A tyrosine in a loop of the target, with a proline beside it and a leucine nearby, marks the site studied here. The target is 5-formyltetrahydrofolate cyclo-ligase from the Terrabacteria group, and the binder is a 69-residue minibinder. All structures are computed, and every verdict on binding comes from a prediction about the interface, not from a measurement.

Target sequence: MMKSEIRKMMLERRNTSSKKELNRKNKSIIQEILADDRFKRAETVAIYYPMGNEVNLLTLMKDHKRFAFPKVEPDGIHFYLFDPHIKFVKSKFGVMEPPQGELVDDQIDYMLAPALAISKDLYRVGFGKGYYDQFLSKHRPRTVIGVIFDFQELDTIPFDDHDQKLDGYMKGHL

Starting binder sequence: MDVFFFDFDDDQRTLGERLADALMDDDDDEFFDAFSALNDPDAFQLFLILLQERLEERRRRRRRRRRRR

Predicted starting complex, target first:
């Protein structure tokens, strides 16, 4: 199955799932992350602004950590520390992005990466722009964890030399 | 523009306030519900500001209680 077919299938499955069911799965994923010793030890956590029916991890920001958000720039994505005194801006794609602030690309202890699918051999299918794979080729956080709903797990996916392997993924408890 | 601050629902809180309250109350269902209506950077920014303020106040209260003992 090609990556484009996987993206279409998983977007449809996510978008046709009930909000109540997705919220239940979302809570389970949050609990799984909070229980991870690597998360507990992390000082700087890369997180993301959830779009559409992506797993929403923003409740993690109650934890006492340095949270960083991605911003798309001409040379790829970069991660900036959250600062409540610096206003986020909405990109033309509707993504809340930090303004330019404290750059932490090389200081990330724990990265939570969104995906449309993750294979059991730790490759991810994203939205097709390769931003996370490009970032990971240049800046490797101490721990890189993909985040999906359980139905987005696959045995295998197609990958090439540019695809970066995750350290693990969270799909919640069944 | 100013429509974003005008709400006809029974809840008089802004969306940013709803998000911060829900998170501090561990009410994940309310948090996700309020977040589904979020499309305004000002509302998101208010949420982040309020969250930080409330977490700091909770830490200050916990430190004061420990010092009294």
């Amino acid at each position: 199955m090609m990556k484009s077919e996987i993206r279409k299938m998983m977007l449809e499955r996510r978008n046709t799932s009930s909000k109540k069911e997705l919220n239940r799965k979302n809570k389970s994923i949050i609990q799984e992350i909070l229980a991870d010793d690597r998360f507990k030890r992390a000082e700087t956590v890369a997180i993301y602004y959830p779009m559409g029916n992506e797993v929403n991890l923003l409740t993690l920001m109650k934890d006492h950590k340095r949270f960083a958000f991605p911003k798309v720039e001409p040379d790829g994505i970069h991660f900036y520390l959250f600062d409540p005194h610096i206003k986020f801006v909405k990109s033309k794609f509707g993504v809340m992005e930090p303004p330019q602030g404290e750059l932490v690309d090389d200081q990330i202890d724990y990265m939570l990466a969104p995906a449309l699918a993750i294979s059991k051999d730790l490759y991810r299918v994203g939205f097709g722009k390769g931003y996370y794979d490009q970032f990971l080729s240049k800046h490797r956080p101490r721990t890189v964890i993909g985040v999906i709903f359980d139905f987005q797990e696959l045995d295998t996916i197609p990958f090439d030399d540019h695809d970066q392997k995750l350290d693990g993924y969270m799909k919640g408890h069944l | 523009m100013d429509v974003f601050f005008f709400d006809f629902d029974d809840d008089q809180r802004t969306l940013g306030e709803r998000l911060a309250d829900a998170l501090m109350d561990d009410d994940d269902d309310e948090f996700f519900d309020a977040f589904s209506a979020l499309n305004d950077p000002d509302a998101f920014q208010l949420f982040l500001i309020l969250l930080q303020e409330r977490l700091e106040e909770r830490r200050r209260r916990r430190r004061r209680r420990r010092r009294r003992r």

The tyrosine is the target's Tyr49, and lysines border the surrounding surface. The binder meets it with three helices and their connecting loops. Every mutation is in the binder, and each mutant is built on and compared with the best design so far.

## Mutant 1: Asp29Glu + Leu38Lys

Carrying Asp29Glu + Leu38Lys, the binder is predicted to attach much less firmly. Asp29, in helix 2, forms a salt bridge with the target's Lys27, and Leu38, in a loop, rests against the target's Tyr49. The mutant has no reliable pose, so its contacts cannot be read. Glutamate keeps the charge while lysine replaces a nonpolar side chain with a charged one, but either could be responsible. Both are dropped.

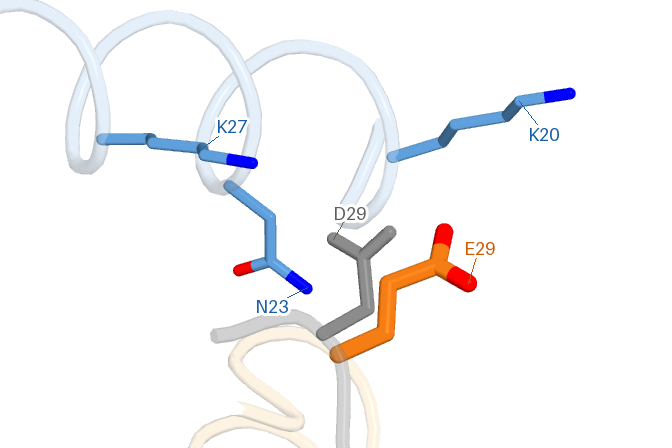
Asp29Glu near the target's Lys20, Asn23 and Lys27, with the old side chain gray, the new one orange and target residues blue. In every panel, a dashed line is a polar contact in that particular model; a bond that most other predictions lack is treated as absent in the text.

## Mutant 2: Phe35Ile + Gln52Ala

Introduced into this binder, Phe35Ile + Gln52Ala is a predicted setback for binding. Phe35, in helix 2, lies against the target's Tyr49, Pro50 and Leu58, while Gln52, in helix 3, touches the target's Pro84. Both replacements are smaller and may cover less of that surface, though the mutant's placement is too uncertain to tell. Neither is kept.

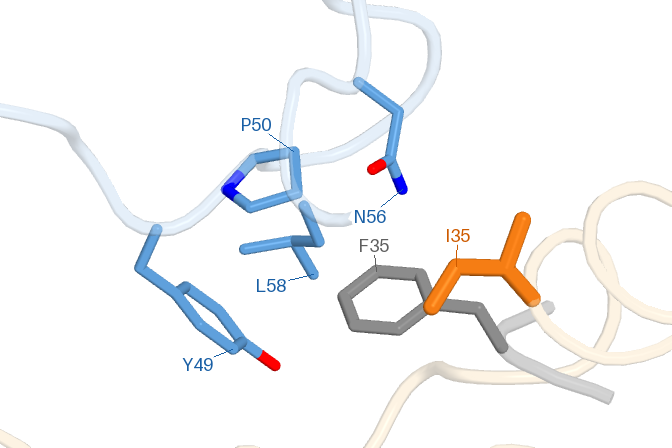
Phe35Ile beside the target's Tyr49, Pro50, Asn56 and Leu58.

## Mutant 3: Leu51Lys

For Leu51Lys, the predicted change in binding is essentially none. Leu51, in helix 3, contacts the target's Met61. Lysine keeps that contact and also reaches the target's Phe82. Its hydrocarbon stem can probably stand in for leucine here. With no gain, Leu51 stays.

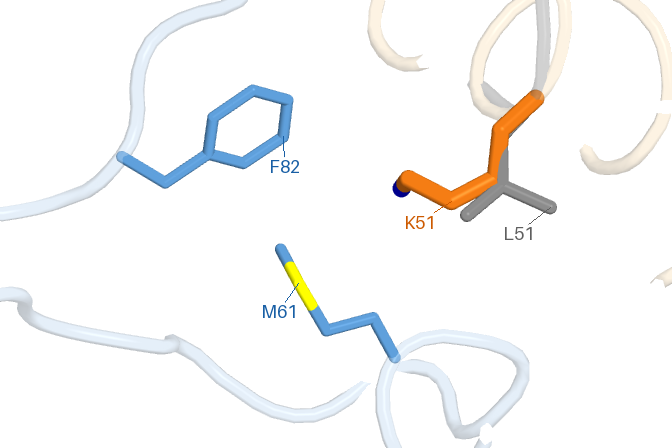
Leu51Lys with the target's Met61 and Phe82.

## Mutant 4: Phe35His + Leu38Tyr + Leu51Met

Compared with the best design so far, Phe35His + Leu38Tyr + Leu51Met is predicted to bind far worse. Phe35 and Leu38 both touch the target's Tyr49, so it now faces a more polar ring from one position and a bulkier side chain from the other. Methionine is a mild replacement for Leu51, beside the target's Met61. The changes around the tyrosine are the likelier cause, but no dependable pose confirms this. All three are discarded.

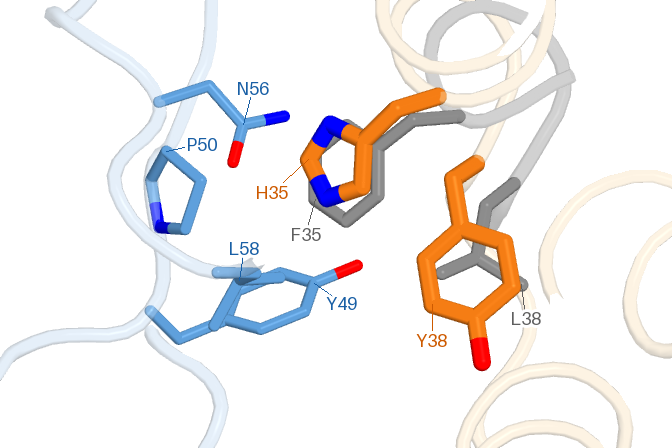
Phe35His and Leu38Tyr around the target's Tyr49, Pro50 and Leu58.

## Mutant 5: Arg58Glu

With Arg58Glu, the binder is expected to bind about as before. Arg58, in helix 3, puts a positive charge near the target's Lys62. Glutamate removes that like-charge pairing but finds no lasting partner, and the binder's Met24 gains a backbone hydrogen bond to the same lysine. The repulsion apparently costs little, perhaps because both long side chains can move apart. Arg58 is retained.

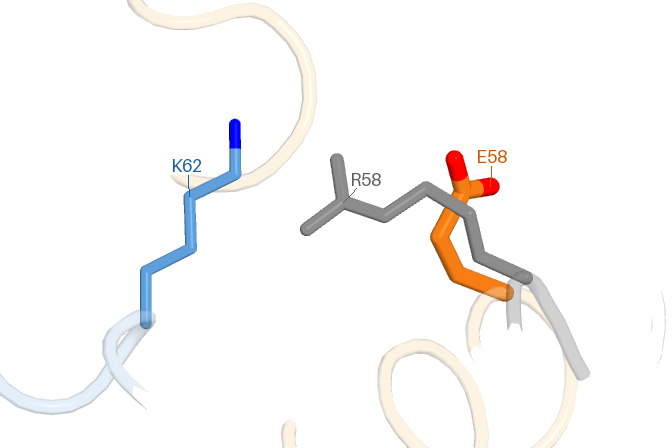
Arg58Glu near the target's Lys62.

## Mutant 6: Asp42Leu

Carrying Asp42Leu, the binder is predicted to attach with about equal firmness. Asp42, early in helix 3, forms a salt bridge with the target's Lys87, whereas leucine makes no stable contact. The binder also loses Asn39's backbone hydrogen bond to the target's Lys90, Gln45's contact with the target's Lys87, and Arg58's closeness to the target's Lys62. Together these changes seem to matter little. The mutation is set aside.

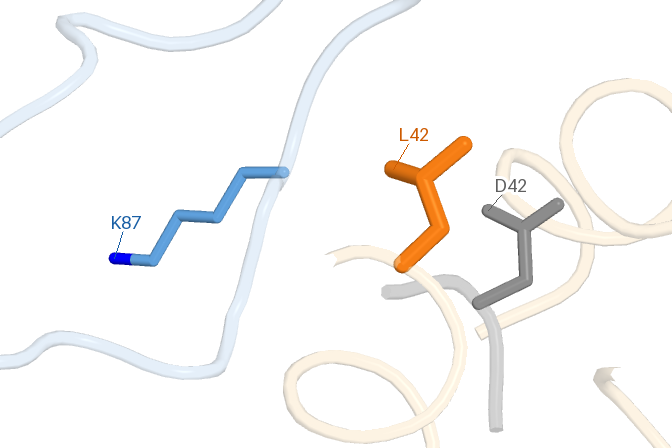
Asp42Leu near the target's Lys87.

## Mutant 7: Asp28Arg + Arg59His

Introduced together, Asp28Arg + Arg59His is a large setback for predicted binding. Asp28, in helix 2, lies against the target's Lys27, and Arg59, in helix 3, hydrogen-bonds to the target's His64. Arginine at 28 would bring positive charge to a lysine, and histidine at 59 may be too short to keep the bond. The mutant cannot be placed with confidence, and neither mutation is isolated. Both are rejected.

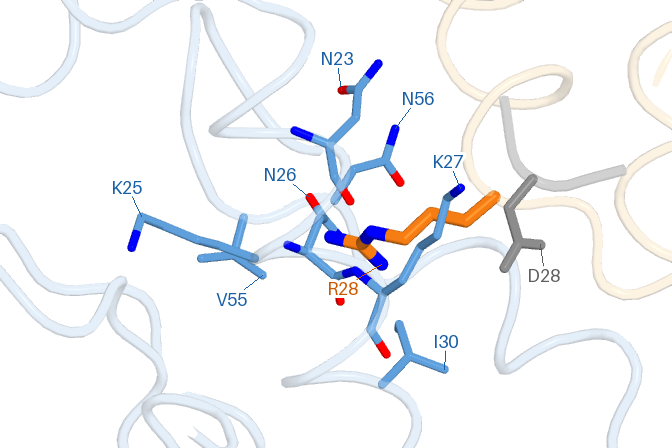
Asp28Arg, laid onto the earlier design's pose, near the target's Asn23, Asn26, Lys27 and Ile30.

## Mutant 8: Asp33Glu + Gln52Trp

For Asp33Glu + Gln52Trp, the computed binding is about unchanged. The salt bridge from Asp33, in helix 2, to the target's Lys19 fades to a glancing contact with glutamate. Tryptophan at 52 meets the target's Pro84, as glutamine does. Position 52 seems to have room for a large ring, although a gain there could be masking a loss at 33. Neither is carried forward.

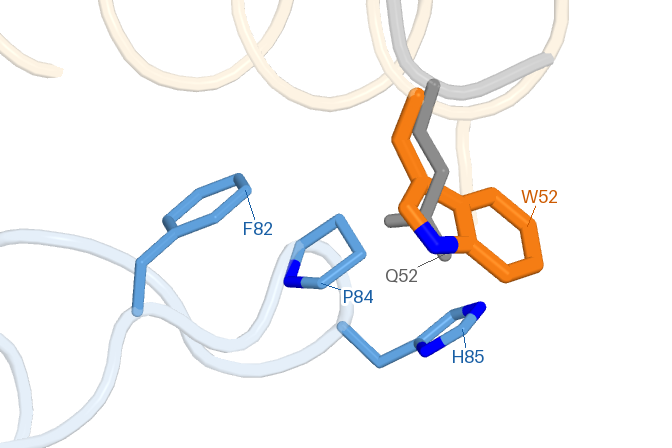
Gln52Trp beside the target's Phe82, Pro84 and His85.

## Mutant 9: Leu23Glu + Phe44Ile + Leu48Met

Set against the best design so far, Leu23Glu + Phe44Ile + Leu48Met is predicted to bind far worse. Leu23, in helix 1, contacts the target's Thr59 and Lys62. In helix 3, Phe44 meets the target's Tyr49, Leu58 and Phe88, and Leu48 meets the target's Met61, Phe82 and Phe88. Three nonpolar contact residues change at once, one gaining a charge and one losing its ring. No trustworthy pose emerges to apportion the loss, and none is kept.

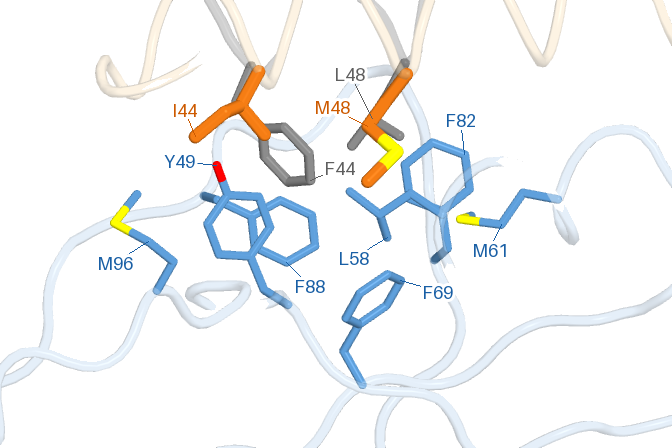
Leu48Met and Phe44Ile among the target's Tyr49, Leu58, Met61, Phe82 and Phe88.

## Mutant 10: Phe44Glu

With Phe44Glu, the binder is expected to bind far less avidly. This single mutation puts a carboxylate where a ring lies among the target's Tyr49, Leu58 and Phe88. The new pose is unreliable, but losing nonpolar contact and shielding a charge from water would both plausibly be costly. Phe44 stays.

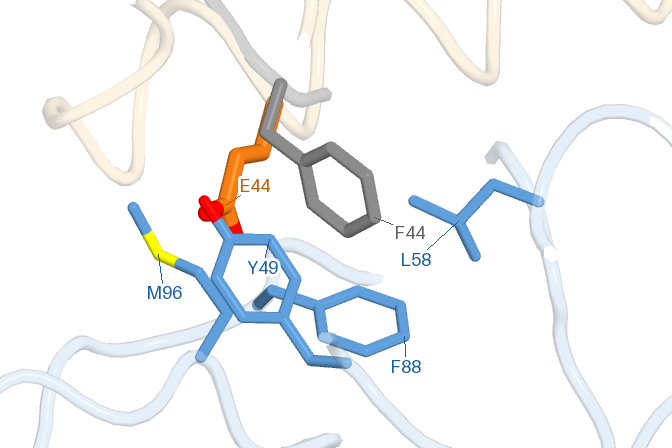
Phe44Glu, laid onto the earlier design's pose, with the target's Tyr49, Leu58, Phe88 and Met96.

## Mutant 11: Asp42Ser

Carrying Asp42Ser, the binder should attach about as firmly, according to the prediction. Serine gives up the salt bridge to the target's Lys87 and makes no regular contact, while the binder's Phe44 picks up the target's Phe69. Since leucine is also tolerated at 42, this bridge appears dispensable. The design is left as it is.

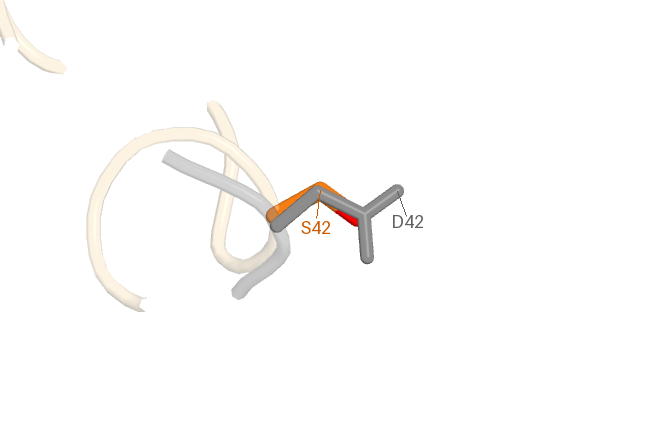
Asp42Ser, with the old binder laid onto the new pose and no target residue close enough to be drawn.

## Mutant 12: Asp40Glu + Leu48Phe + Arg59Lys

Introduced into this binder, Asp40Glu + Leu48Phe + Arg59Lys is a setback for modelled binding. Asp40, in a loop, only grazes the target's Met96, and Arg59 bonds to the target's His64. Both replacements preserve charge. Phenylalanine at 48 adds bulk against the target's Met61, Phe82 and Phe88, so crowding is one possible cause. The pose is too uncertain to check this, and all three are dropped.

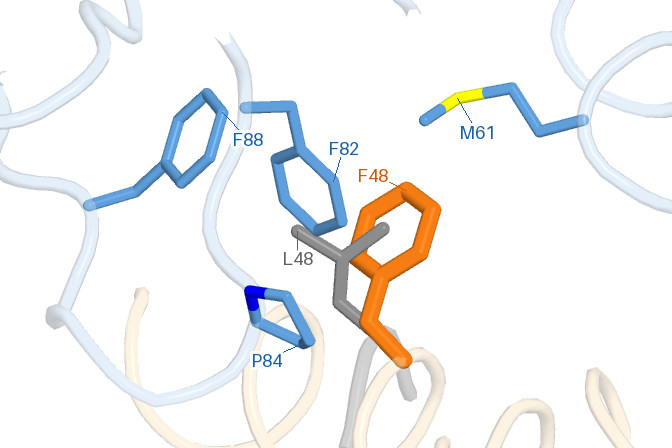
Leu48Phe facing the target's Met61, Phe82, Pro84 and Phe88.

## Mutant 13: Asp29Asn + Phe31Met

For Asp29Asn + Phe31Met, the predicted change in binding is a large decrease. Asparagine lacks the charge for Asp29's salt bridge to the target's Lys27. Methionine replaces the rigid ring of Phe31, in helix 2, which covers the target's Leu58 and Thr59. Either loss could matter, and the mutant settles into no convincing pose. Neither is adopted.

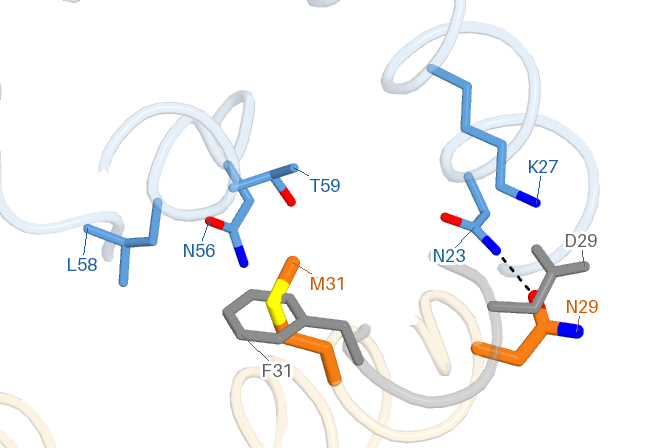
Phe31Met and Asp29Asn near the target's Lys27, Asn56, Leu58 and Thr59.

## Mutant 14: Phe44Tyr

Weighed against the best design so far, Phe44Tyr is predicted to bind far worse. Tyrosine adds only a hydroxyl to the ring that meets the target's Tyr49, Leu58 and Phe88, yet the binder can no longer be placed reliably. Together with the glutamate result, this suggests a snug, nonpolar site that tolerates polar groups poorly. Phe44 is retained.

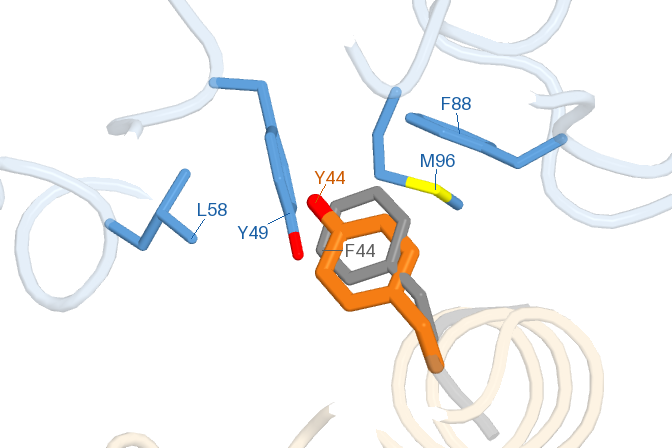
Phe44Tyr among the target's Tyr49, Leu58, Phe88 and Met96.

## Mutant 15: Phe35Asp

With Phe35Asp, the binder is expected to bind much less avidly. A short, charged side chain replaces the ring against the target's Tyr49, Pro50 and Leu58, and no credible pose remains. The patch probably needs a broad nonpolar face, which also fits the losses with isoleucine and histidine, although those came with other mutations. Phe35 stays.

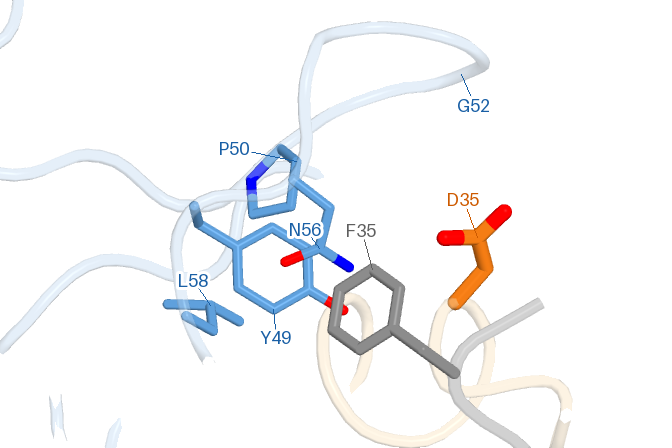
Phe35Asp, laid onto the earlier design's pose, by the target's Tyr49, Pro50, Asn56 and Leu58.

## Mutant 16: Val3Arg + Phe4Glu + Gln52Glu

Carrying Val3Arg + Phe4Glu + Gln52Glu, the binder is predicted to attach more firmly. Positions 3 and 4, in the N-terminal loop, have no persistent target contact before or after. Glutamate at 52 touches the target's Pro84, as glutamine does. The contacts do not explain the gain, and no single mutation can be credited. All three are carried forward in the new best design so far.

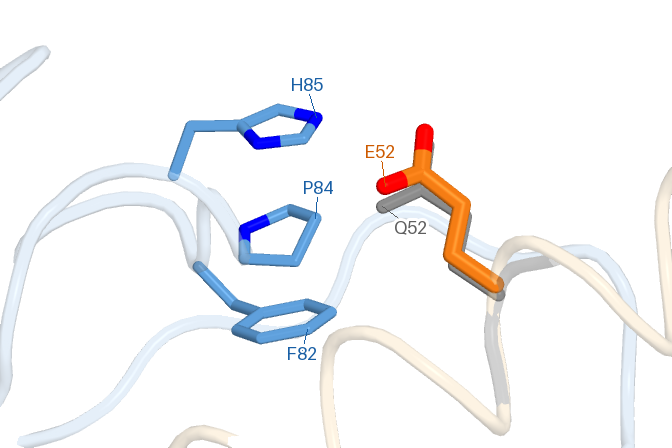
Gln52Glu beside the target's Phe82, Pro84 and His85.

## Mutant 17: Leu23Val + Leu46Ala

Introduced into this binder, Leu23Val + Leu46Ala is a large improvement for predicted binding. Valine keeps leucine's contacts with the target's Thr59 and Lys62, and position 46, in helix 3, has no regular target contact either way. The binder's Met24 gains a backbone hydrogen bond to the target's Lys62, but that bond also appears with Arg58Glu, without benefit. Smaller side chains may let the helices settle better, though the two mutations cannot be separated. Both are kept.

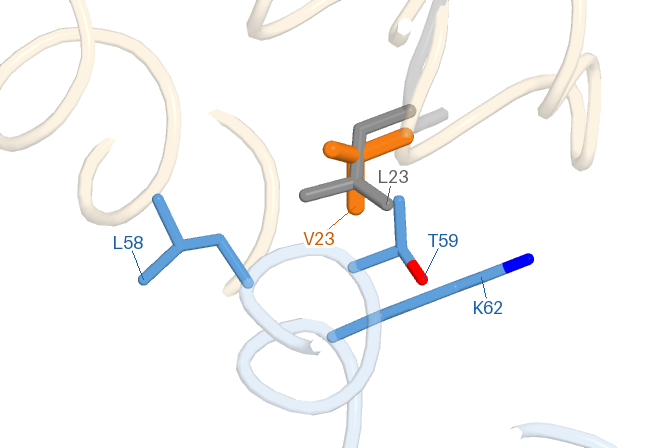
Leu23Val near the target's Leu58, Thr59 and Lys62.

## Mutant 18: Leu48Gly

For Leu48Gly, the predicted change in binding is an increase. Leucine contacts the target's Met61, Phe82 and Phe88, whereas glycine only brushes the target's Phe82 and Pro84. Elsewhere, the binder's Phe32 gains the target's Ile30, and the binder's Pro41 gains the target's Lys87 and Phe88. The binder's Leu38 leaves the target's Tyr49, and its Gln45 loses hydrogen bonds to the target's backbone at Ile86 and Phe88.

Glycine usually destabilizes a helix, but removing the side chain may let the binder reseat more favorably. That reading is compatible with the losses in the mutants carrying methionine or phenylalanine here. The mutation is kept.

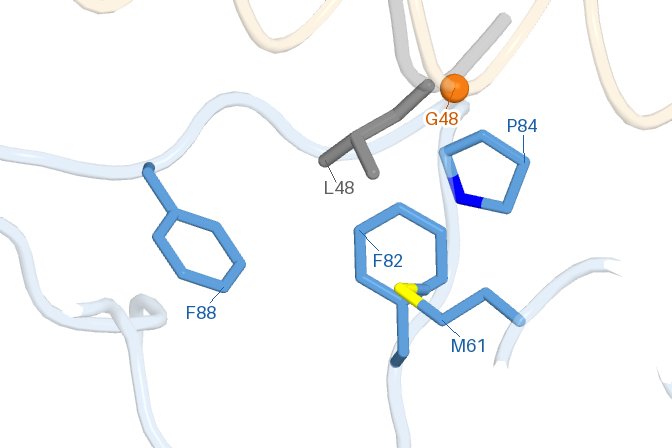
Leu48Gly facing the target's Met61, Phe82, Pro84 and Phe88.

## The resulting design

The best design overall carries Val3Arg + Phe4Glu + Leu23Val + Leu46Ala + Leu48Gly + Gln52Glu. It is predicted to bind far better than the starting binder, with a confidently modelled interface. In this model the binder's Phe44 lies among the target's Tyr49, Phe82, Phe88 and Met96, and the binder's Glu52 hydrogen-bonds to the target's His85.

Final binder sequence: MDREFFDFDDDQRTLGERLADAVMDDDDDEFFDAFSALNDPDAFQAFGILLEERLEERRRRRRRRRRRR

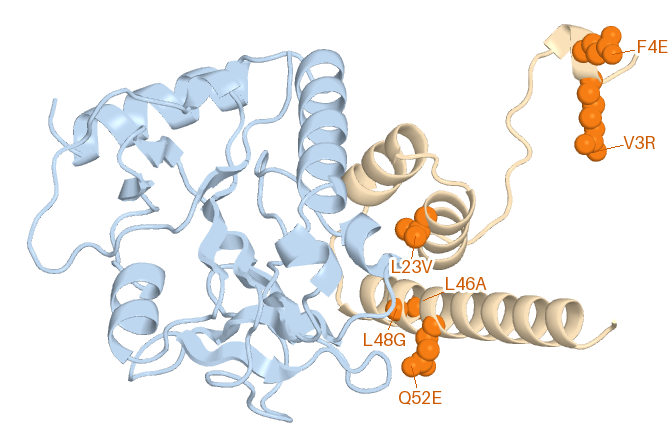
The whole final complex, with the target pale blue, the binder pale orange and side chains that differ from the start as orange spheres.

## What this target wants from a binder

The predictions favor phenylalanine at binder positions 35 and 44, both against the target's Tyr49. The binder's Phe31 and Phe32 extend the interface toward the target's Leu58 and Ile30, though neither is tested alone. Nearby, the predictions favor less bulk: glycine at binder position 48, and valine at 23 together with alanine at 46.

Around the edge, the best design keeps aspartates at 26, 28, 29 and 33 facing the target's Lys62, Lys27 and Lys19, although their individual worth is unresolved. Binder positions 42, 51 and 58 tolerate the replacements tried. Position 52 accommodates glutamate, whose benefit is seen only alongside the changes at 3 and 4.

The clearest things to avoid, by these predictions, are an acidic side chain at binder position 35 or 44, and even an added hydroxyl at 44. Large side chains at 48 and positive charge at 28 also warrant caution.